The target is a DUF6810 domain-containing protein from Chloroflexota, and the sequence shown may be just one domain of it. Its binding site combines several strands, a short stretch of helix and a glycine-rich loop. The binder is a helical miniprotein of 69 residues.

Target sequence: MRTLQTTALAIFAIASLVACNSTTKTGVEQDGQFPRITANLEKFTIEDFLSLGFKMAKDYDVEGLTAAQSAIYGFWKPLGDESVDYEIRFYASHDDAIENGIYFADEVTGDNALLSDKDVTWKEGTRDRRTSGFTQNGGGGSLAPKYADYIIYANVIVLCQGRDKNQSIERCGAIITALK

Starting binder: MDEVSRRLEILLASPELTDEQRKQVQWGKSLYEKGELGPIAEDFIFYLIKHIDDSKVAKLIAALENYMQ

Predicted structure:
Amino acid sequence: MRTLQTTALAIFAIASLVACNSTTKTGVEQDGQFPRITANLEKFTIEDFLSLGFKMAKDYDVEGLTAAQSAIYGFWKPLGDESVDYEIRFYASHDDAIENGIYFADEVTGDNALLSDKDVTWKEGTRDRRTSGFTQNGGGGSLAPKYADYIIYANVIVLCQGRDKNQSIERCGAIITALK
Amino acid sequence: MDEVSRRLEILLASPELTDEQRKQVQWGKSLYEKGELGPIAEDFIFYLIKHIDDSKVAKLIAALENYMQ
């Protein structure tokens, strides 16, 4: 008549697993810089970024961007005052982002970035990955890369505008930290 | 007056623009009036989205998107 004691213990085991996943990540070990690659099972969506006040400028056609489910370009204020350019590519999982996304992100970031439609593998947004030129002397695209580096966090690859790799990683870390 | 011109004038009348924002919007207006905005109209739209939080910007962007078509 009293066989209910054995079922109560299973509930605490499930709760423990969820709590452990939320506490295993820190972004502080890489010389005080946010890590370039962080593996976990989180799955971010476009709506997660929009809820931060991300101002979407484009939703790219991902045809030819292997395994990507979506990609967006827009602006966000990591320090609350200066808008920074971001591109965010969404995958089904972290493993998909690593396996399929690194080649494409490497192709368009850093000092050796490919900035022309004839050179890149995925052509969507090529002009947006150059430094923008709506200034009195610079209208139109330039031949300088906008994104000095990127990060991979969970299921997303984030390209972050920066003058150098350190600034790009800092700005990438800021938007990921705000998601939490 | 066409819709782009009307929205530019409304935005330029805003006291909320900084001096730099006013200069850039005035430059965009001058290019539009000269028929020279077309090749860089997308860059102008991105500037407005990125740098100007004024409530009047949304209708200007919509007018510029129609102009680009």

All structures and binding effects described here are computed, not measured. Each step makes one or more changes to the best design so far, initially the starting binder, and is judged against it.

At the start, the binder's Trp27, Ile40, Asp43, Phe44 and Tyr47 gather around Phe134 in the target's loop. Its Phe46, Ile49 and Lys50, on the third helix, lie against the target's strands at Phe75. Several salt bridges complete the interface.

The first step is E42D, and the predicted outcome is a loss of affinity. Glu42, on the binder's third helix, forms salt bridges with the target's Lys58 and Arg127, close to the like-charged Asp128. With aspartate, the binder can no longer be placed reliably. The charge is unchanged, so the shorter side chain may simply lack the reach.

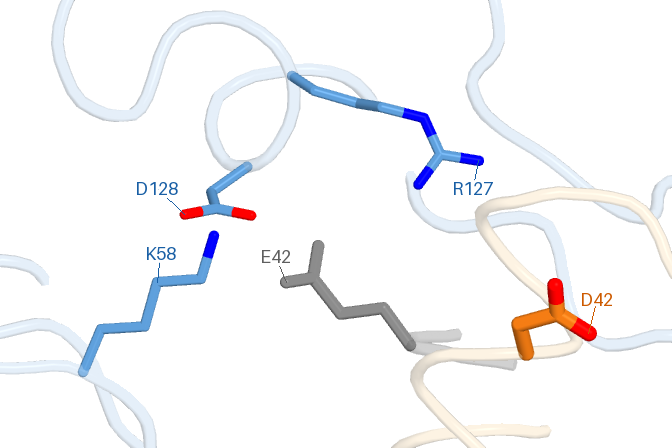
E42D is overlaid on the earlier pose near the target's Lys58, Arg127 and Asp128, with the old side chain gray, the new one orange and target residues blue. Each close-up shows one of several predicted models, with close polar atoms joined by dashes; the text follows the consensus of the predictions, so the two can differ.

Predicted binding after F46L is stronger. Phe46 rests against the target's Ala57, Lys58, Tyr73 and Phe75, while leucine keeps only the two aromatic partners. Since fewer contacts do better, a compact, branched side chain may fit here more comfortably than a rigid ring. F46L is carried forward.

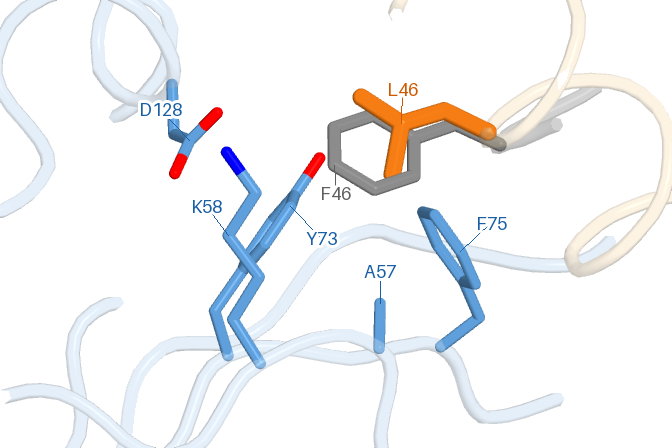
F46L is shown with the target's Ala57, Lys58, Tyr73 and Phe75.

Modelled binding by the Q24F variant falls far behind that of the best design so far. Gln24, on the second helix, only grazes the target's Phe134, Thr135 and Gln136, and phenylalanine finds no lasting partner. The whole binder shifts, gaining contacts through Val4, Arg7 and Pro39. However, its Trp27 and Ile40 leave the target's Phe134, and its Leu46 leaves the target's Tyr73. The new contacts apparently cannot replace these.

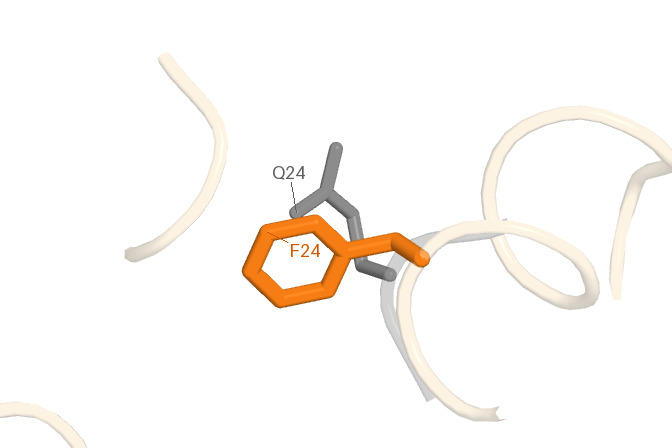
Q24F is shown with the old binder overlaid on the new pose and no target residue near enough to draw.

K23N+I49S is predicted to reduce affinity. Binder position 23 brushes the target's Gln136 with either side chain. Ser49 keeps the backbone hydrogen bond to the target's Lys55 but loses isoleucine's contacts with Ala57 and Phae75's ring. That lost nonpolar cover is the likelier cause, and a new hydrogen bond from the binder's Lys50 to the target's Gln161 does not make up the difference.

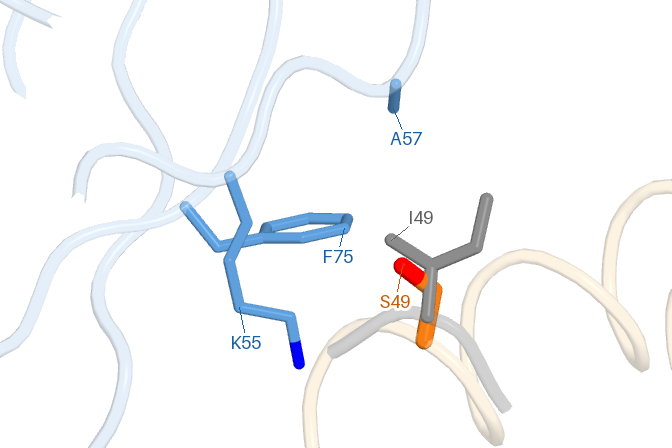
I49S is shown with the target's Lys55, Ala57 and Phe75.

Between K23H+I40F+I52L and the best design so far, the predictions strongly favor the latter. Ile40, in a binder loop, touches the target's Phe134 and Gly138, whereas phenylalanine keeps only Phe134. Binder positions 23 and 52 lose their faint contacts, and Ile49 loses the target's Ala57, though the Lys50 bond to Gln161 appears again. A ring may be too bulky beside the glycine-rich loop, but the three changes cannot be separated.

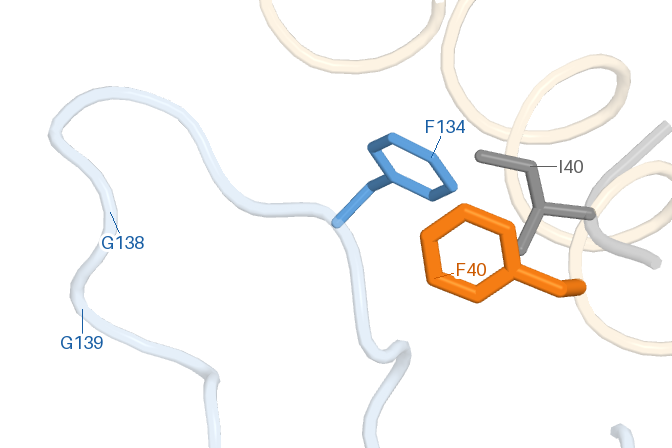
I40F is shown with the target's Phe134, Gly138 and Gly139.

For S14D+W27Y, the predicted outcome is essentially unchanged affinity. Binder position 14 stays clear of the target. Tyr27 retains tryptophan's contacts with the target's Phe134, Thr135 and Gln136, losing only Gly139, which suggests that a smaller aromatic ring can serve. Neither change is kept.

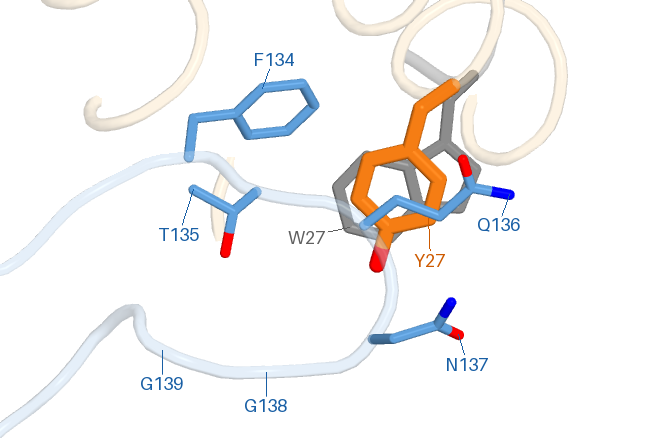
W27Y is shown beside the target's loop from Phe134 to Gly139.

Predicted binding after I40M+Y47V+K50M is much weaker. The binder's Ile40 and Tyr47 both touch the target's Phe134. Its Lys50 lies against the target's Phe75 and Ser83, hydrogen-bonds to Ser83 through the backbone, and forms a salt bridge with Asp85. The variant has no dependable placement. Methionine cannot form that bridge and valine offers less surface than tyrosine, so several losses may add up.

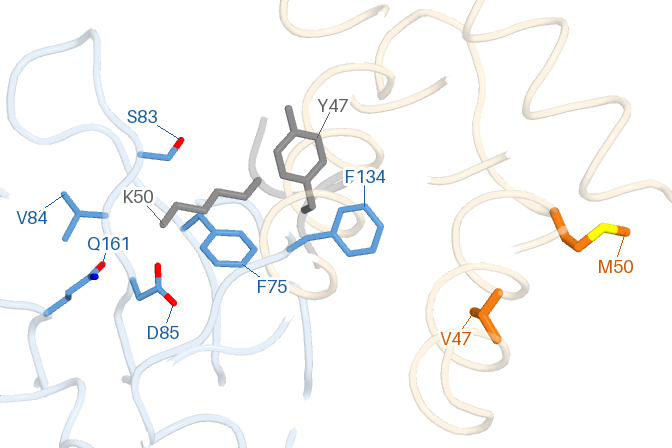
K50M and Y47V are overlaid on the earlier pose near the target's Phe75, Ser83, Asp85 and Phe134.

Computed binding by the K23R+K59G variant resembles that of the best design so far. Arg23 gives up lysine's faint contact with the target's Gln136, and binder position 59, on the fourth helix, is off the interface. The binder's Leu46 also loses the target's Phe75, at no evident cost. The pair is set aside.

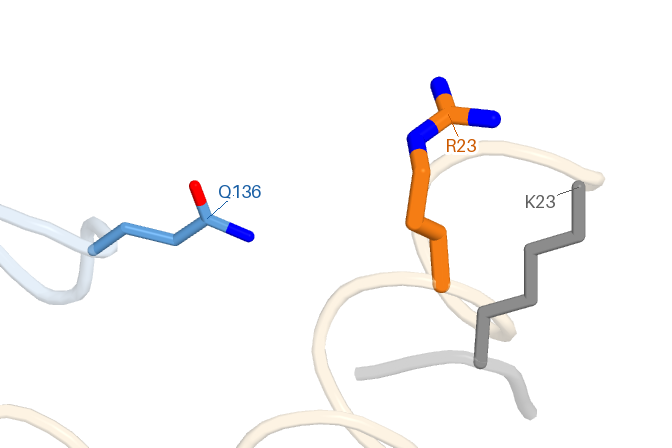
K23R is shown near the target's Gln136.

K50R is predicted to reduce affinity sharply. Arginine keeps the positive charge that pairs with the target's Asp85, yet the model cannot settle on a bound position. Charge alone is therefore not enough. Lysine's slim chain and small tip may fit among the target's Phe75, Ser83 and Asp85 where a broad guanidinium group does not.

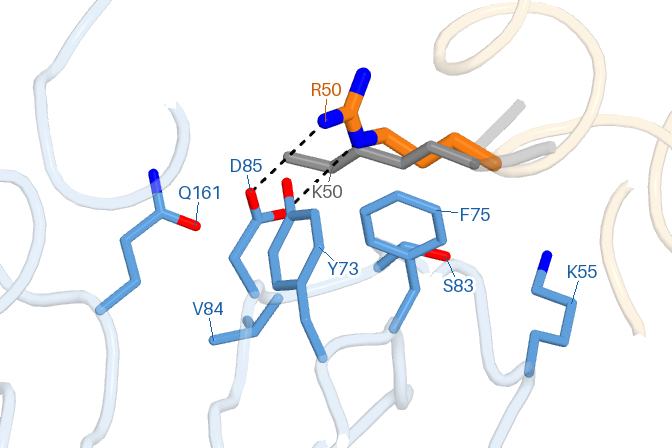
K50R is shown among target residues including Phe75, Ser83, Asp85 and Gln161.

Of the E42Q variant and the best design so far, the variant is the far poorer predicted binder. Glutamine matches glutamate's length but cannot form its salt bridge with the target's Lys58, and the placement becomes uncertain. Removing the like charge near the target's Asp128 brings no rescue. Together with E42D, this suggests that the position needs both charge and reach.

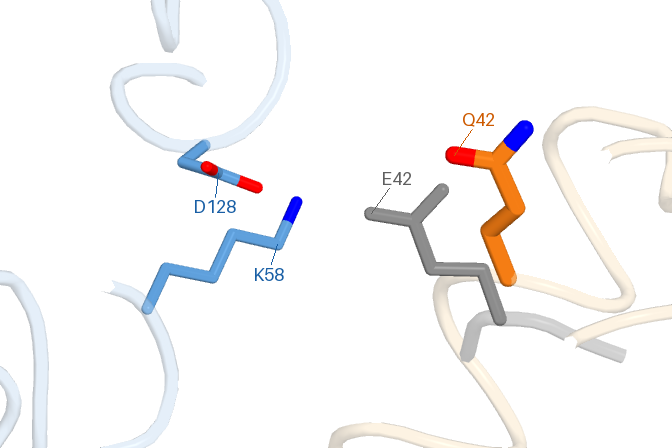
E42Q is shown with the target's Lys58 and Asp128.

For W27S+E42A+I52W, the predicted outcome is a large loss of affinity. The changes remove the ring lying on the target's loop, delete the acid paired with its Lys58, and add bulk at the edge near its Lys55. No reliable complex emerges. The earlier results make E42A a suspect, but the other two may contribute.

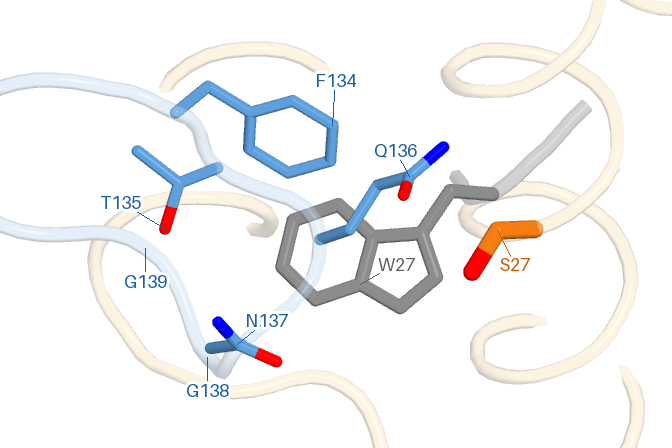
W27S is overlaid on the earlier pose beside the target's loop from Phe134 to Gly139.

Predicted binding after D43S is much weaker. Asp43, on the third helix, forms a salt bridge with the target's Arg127, and with serine the binder has no well-defined position. Serine is both neutral and shorter, so this step cannot tell whether charge or size matters.

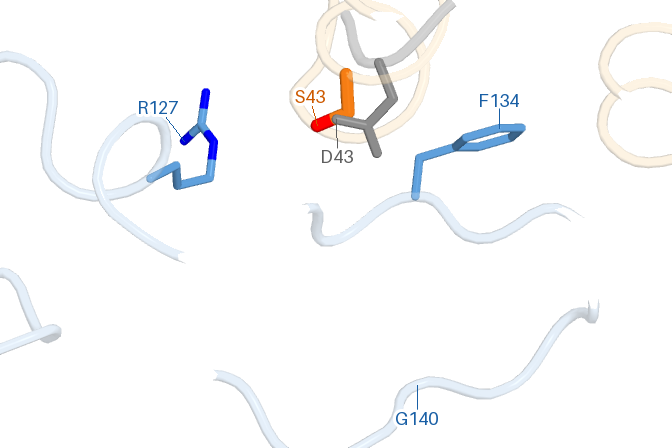
D43S is shown with the target's Arg127, Phe134 and Gly140.

Modelled binding by the K23E+L31F+F44Y variant trails the best design so far by a wide margin, and its placement is unreliable. The binder's Leu31 and Phe44 both touch the target's Phe134. A bigger ring and an added hydroxyl could crowd this nonpolar cluster, although the charge reversal at position 23 cannot be ruled out.

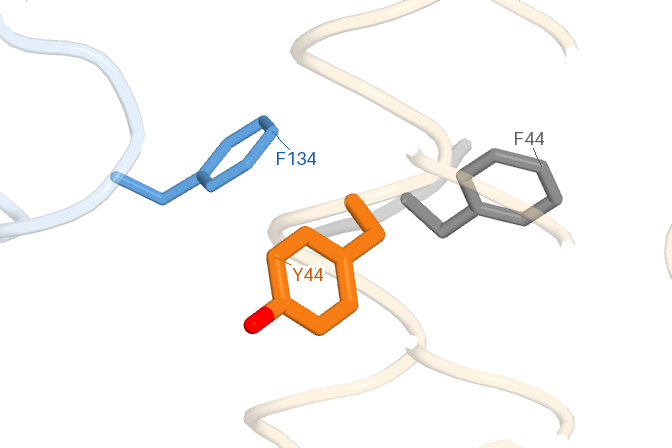
F44Y is shown with the target's Phe134.

K23R+I49M is predicted to enhance affinity. Arg23 has no lasting target contact, while Met49 keeps the backbone hydrogen bond to the target's Lys55 and the contacts with Ala57 and Phe75. Elsewhere, the binder's Ile40 reaches the target's Gly139, and its Lys50 bonds to Gln161. K23R brought no gain alongside K59G, so the flexible methionine is the likelier source, perhaps by settling better onto the strands. Both changes are carried forward.

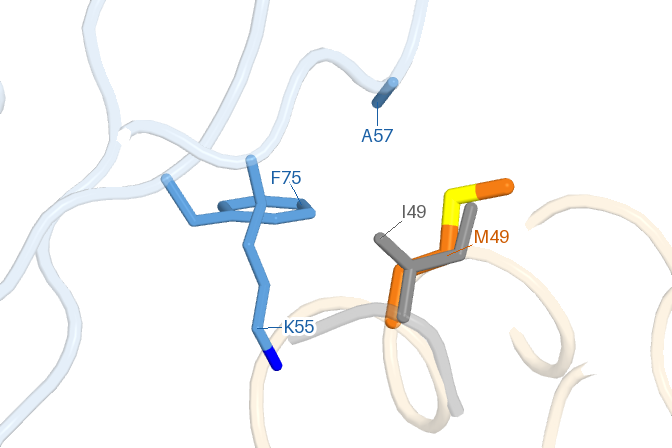
I49M is shown with the target's Lys55, Ala57 and Phe75.

Between the best design so far and D43Q+S55E+V57T, the better predicted binder is the variant. Gln43 trades the salt bridge with the target's Arg127 and firm contact with Phe134 for light touches on those two, Ser132, Gly133 and Gly139. The binder's Ile40 gains the target's Gly138, while binder positions 55 and 57, on the fourth helix, stay off the interface. Charge at position 43 thus seems dispensable, and serine may have been too small. The contacts do not clearly explain the gain, and no single change can be credited. All three are kept.

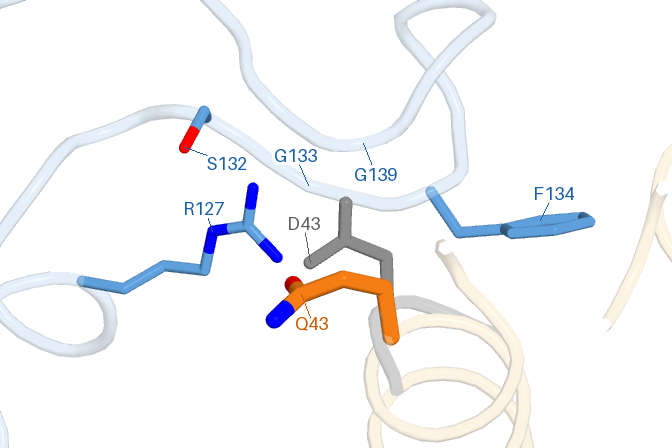
D43Q is shown with the target's Arg127, Ser132, Gly133, Phe134 and Gly139.

For W27A+L46M+Y47F, the predicted outcome is a large loss of affinity. Ala27 only skims the target's Phe134, and Met46 keeps Phe75 but loses Tyr73. Phe47 still meets Phe134, while the binder's Asp54 loses its packing against the target's Lys55. Thinner cover on two target rings is a plausible cause, though the changes were tested only together.

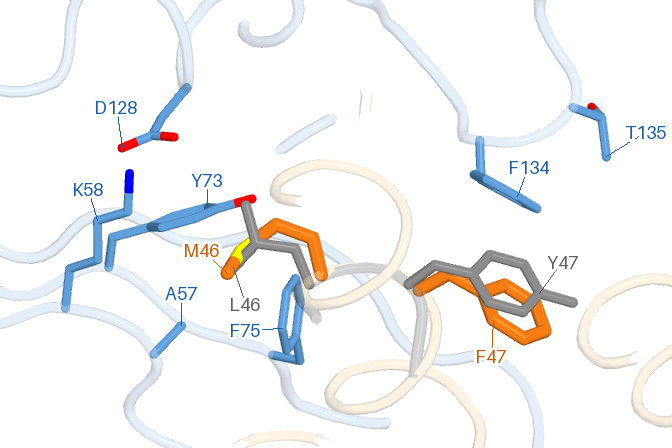
L46M and Y47F are shown with target residues including Tyr73, Phe75 and Phe134.

The best design overall carries K23R+D43Q+F46L+I49M+S55E+V57T. It is predicted to bind far better than the starting binder, with a confidently modelled interface.

Final binder: MDEVSRRLEILLASPELTDEQRRQVQWGKSLYEKGELGPIAEQFILYLMKHIDDEKTAKLIAALENYMQ

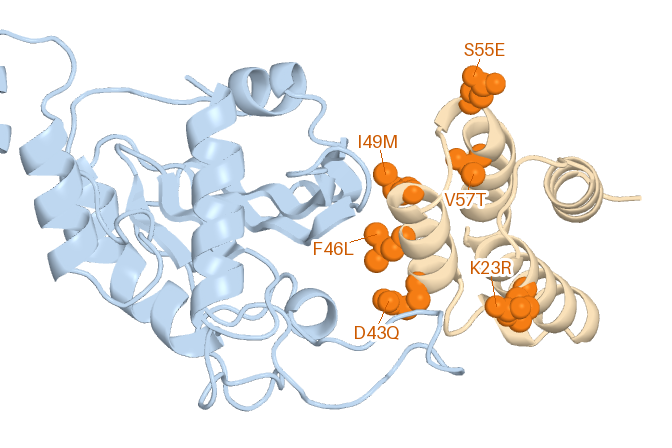
The final complex shows the target in pale blue and the binder in pale orange, with side chains that differ from the start as orange spheres.

The predictions favor a binder that covers two nonpolar patches. The target's Phe134 is surrounded by the binder's Trp27, Leu31, Ile40, Phe44 and Tyr47, with tyrosine apparently acceptable at 27. The target's strands, around Ala57, Tyr73 and Phe75, are best served by leucine at binder position 46 and a sizeable nonpolar residue such as methionine at 49.

Among polar contacts, the predictions favor glutamate at binder position 42 for the target's Lys58, and lysine at 50 for its Asp85 and Gln161. The binder's Asp54 adds a salt bridge to the target's Lys55, and position 43 accepts aspartate or glutamine. They disfavor even conservative swaps at 42 and 50, serine at 43 and phenylalanine at 24. Less certainly, since those changes came in groups, they also disfavor small residues at 27 and 49 and extra bulk around the target's Phe134.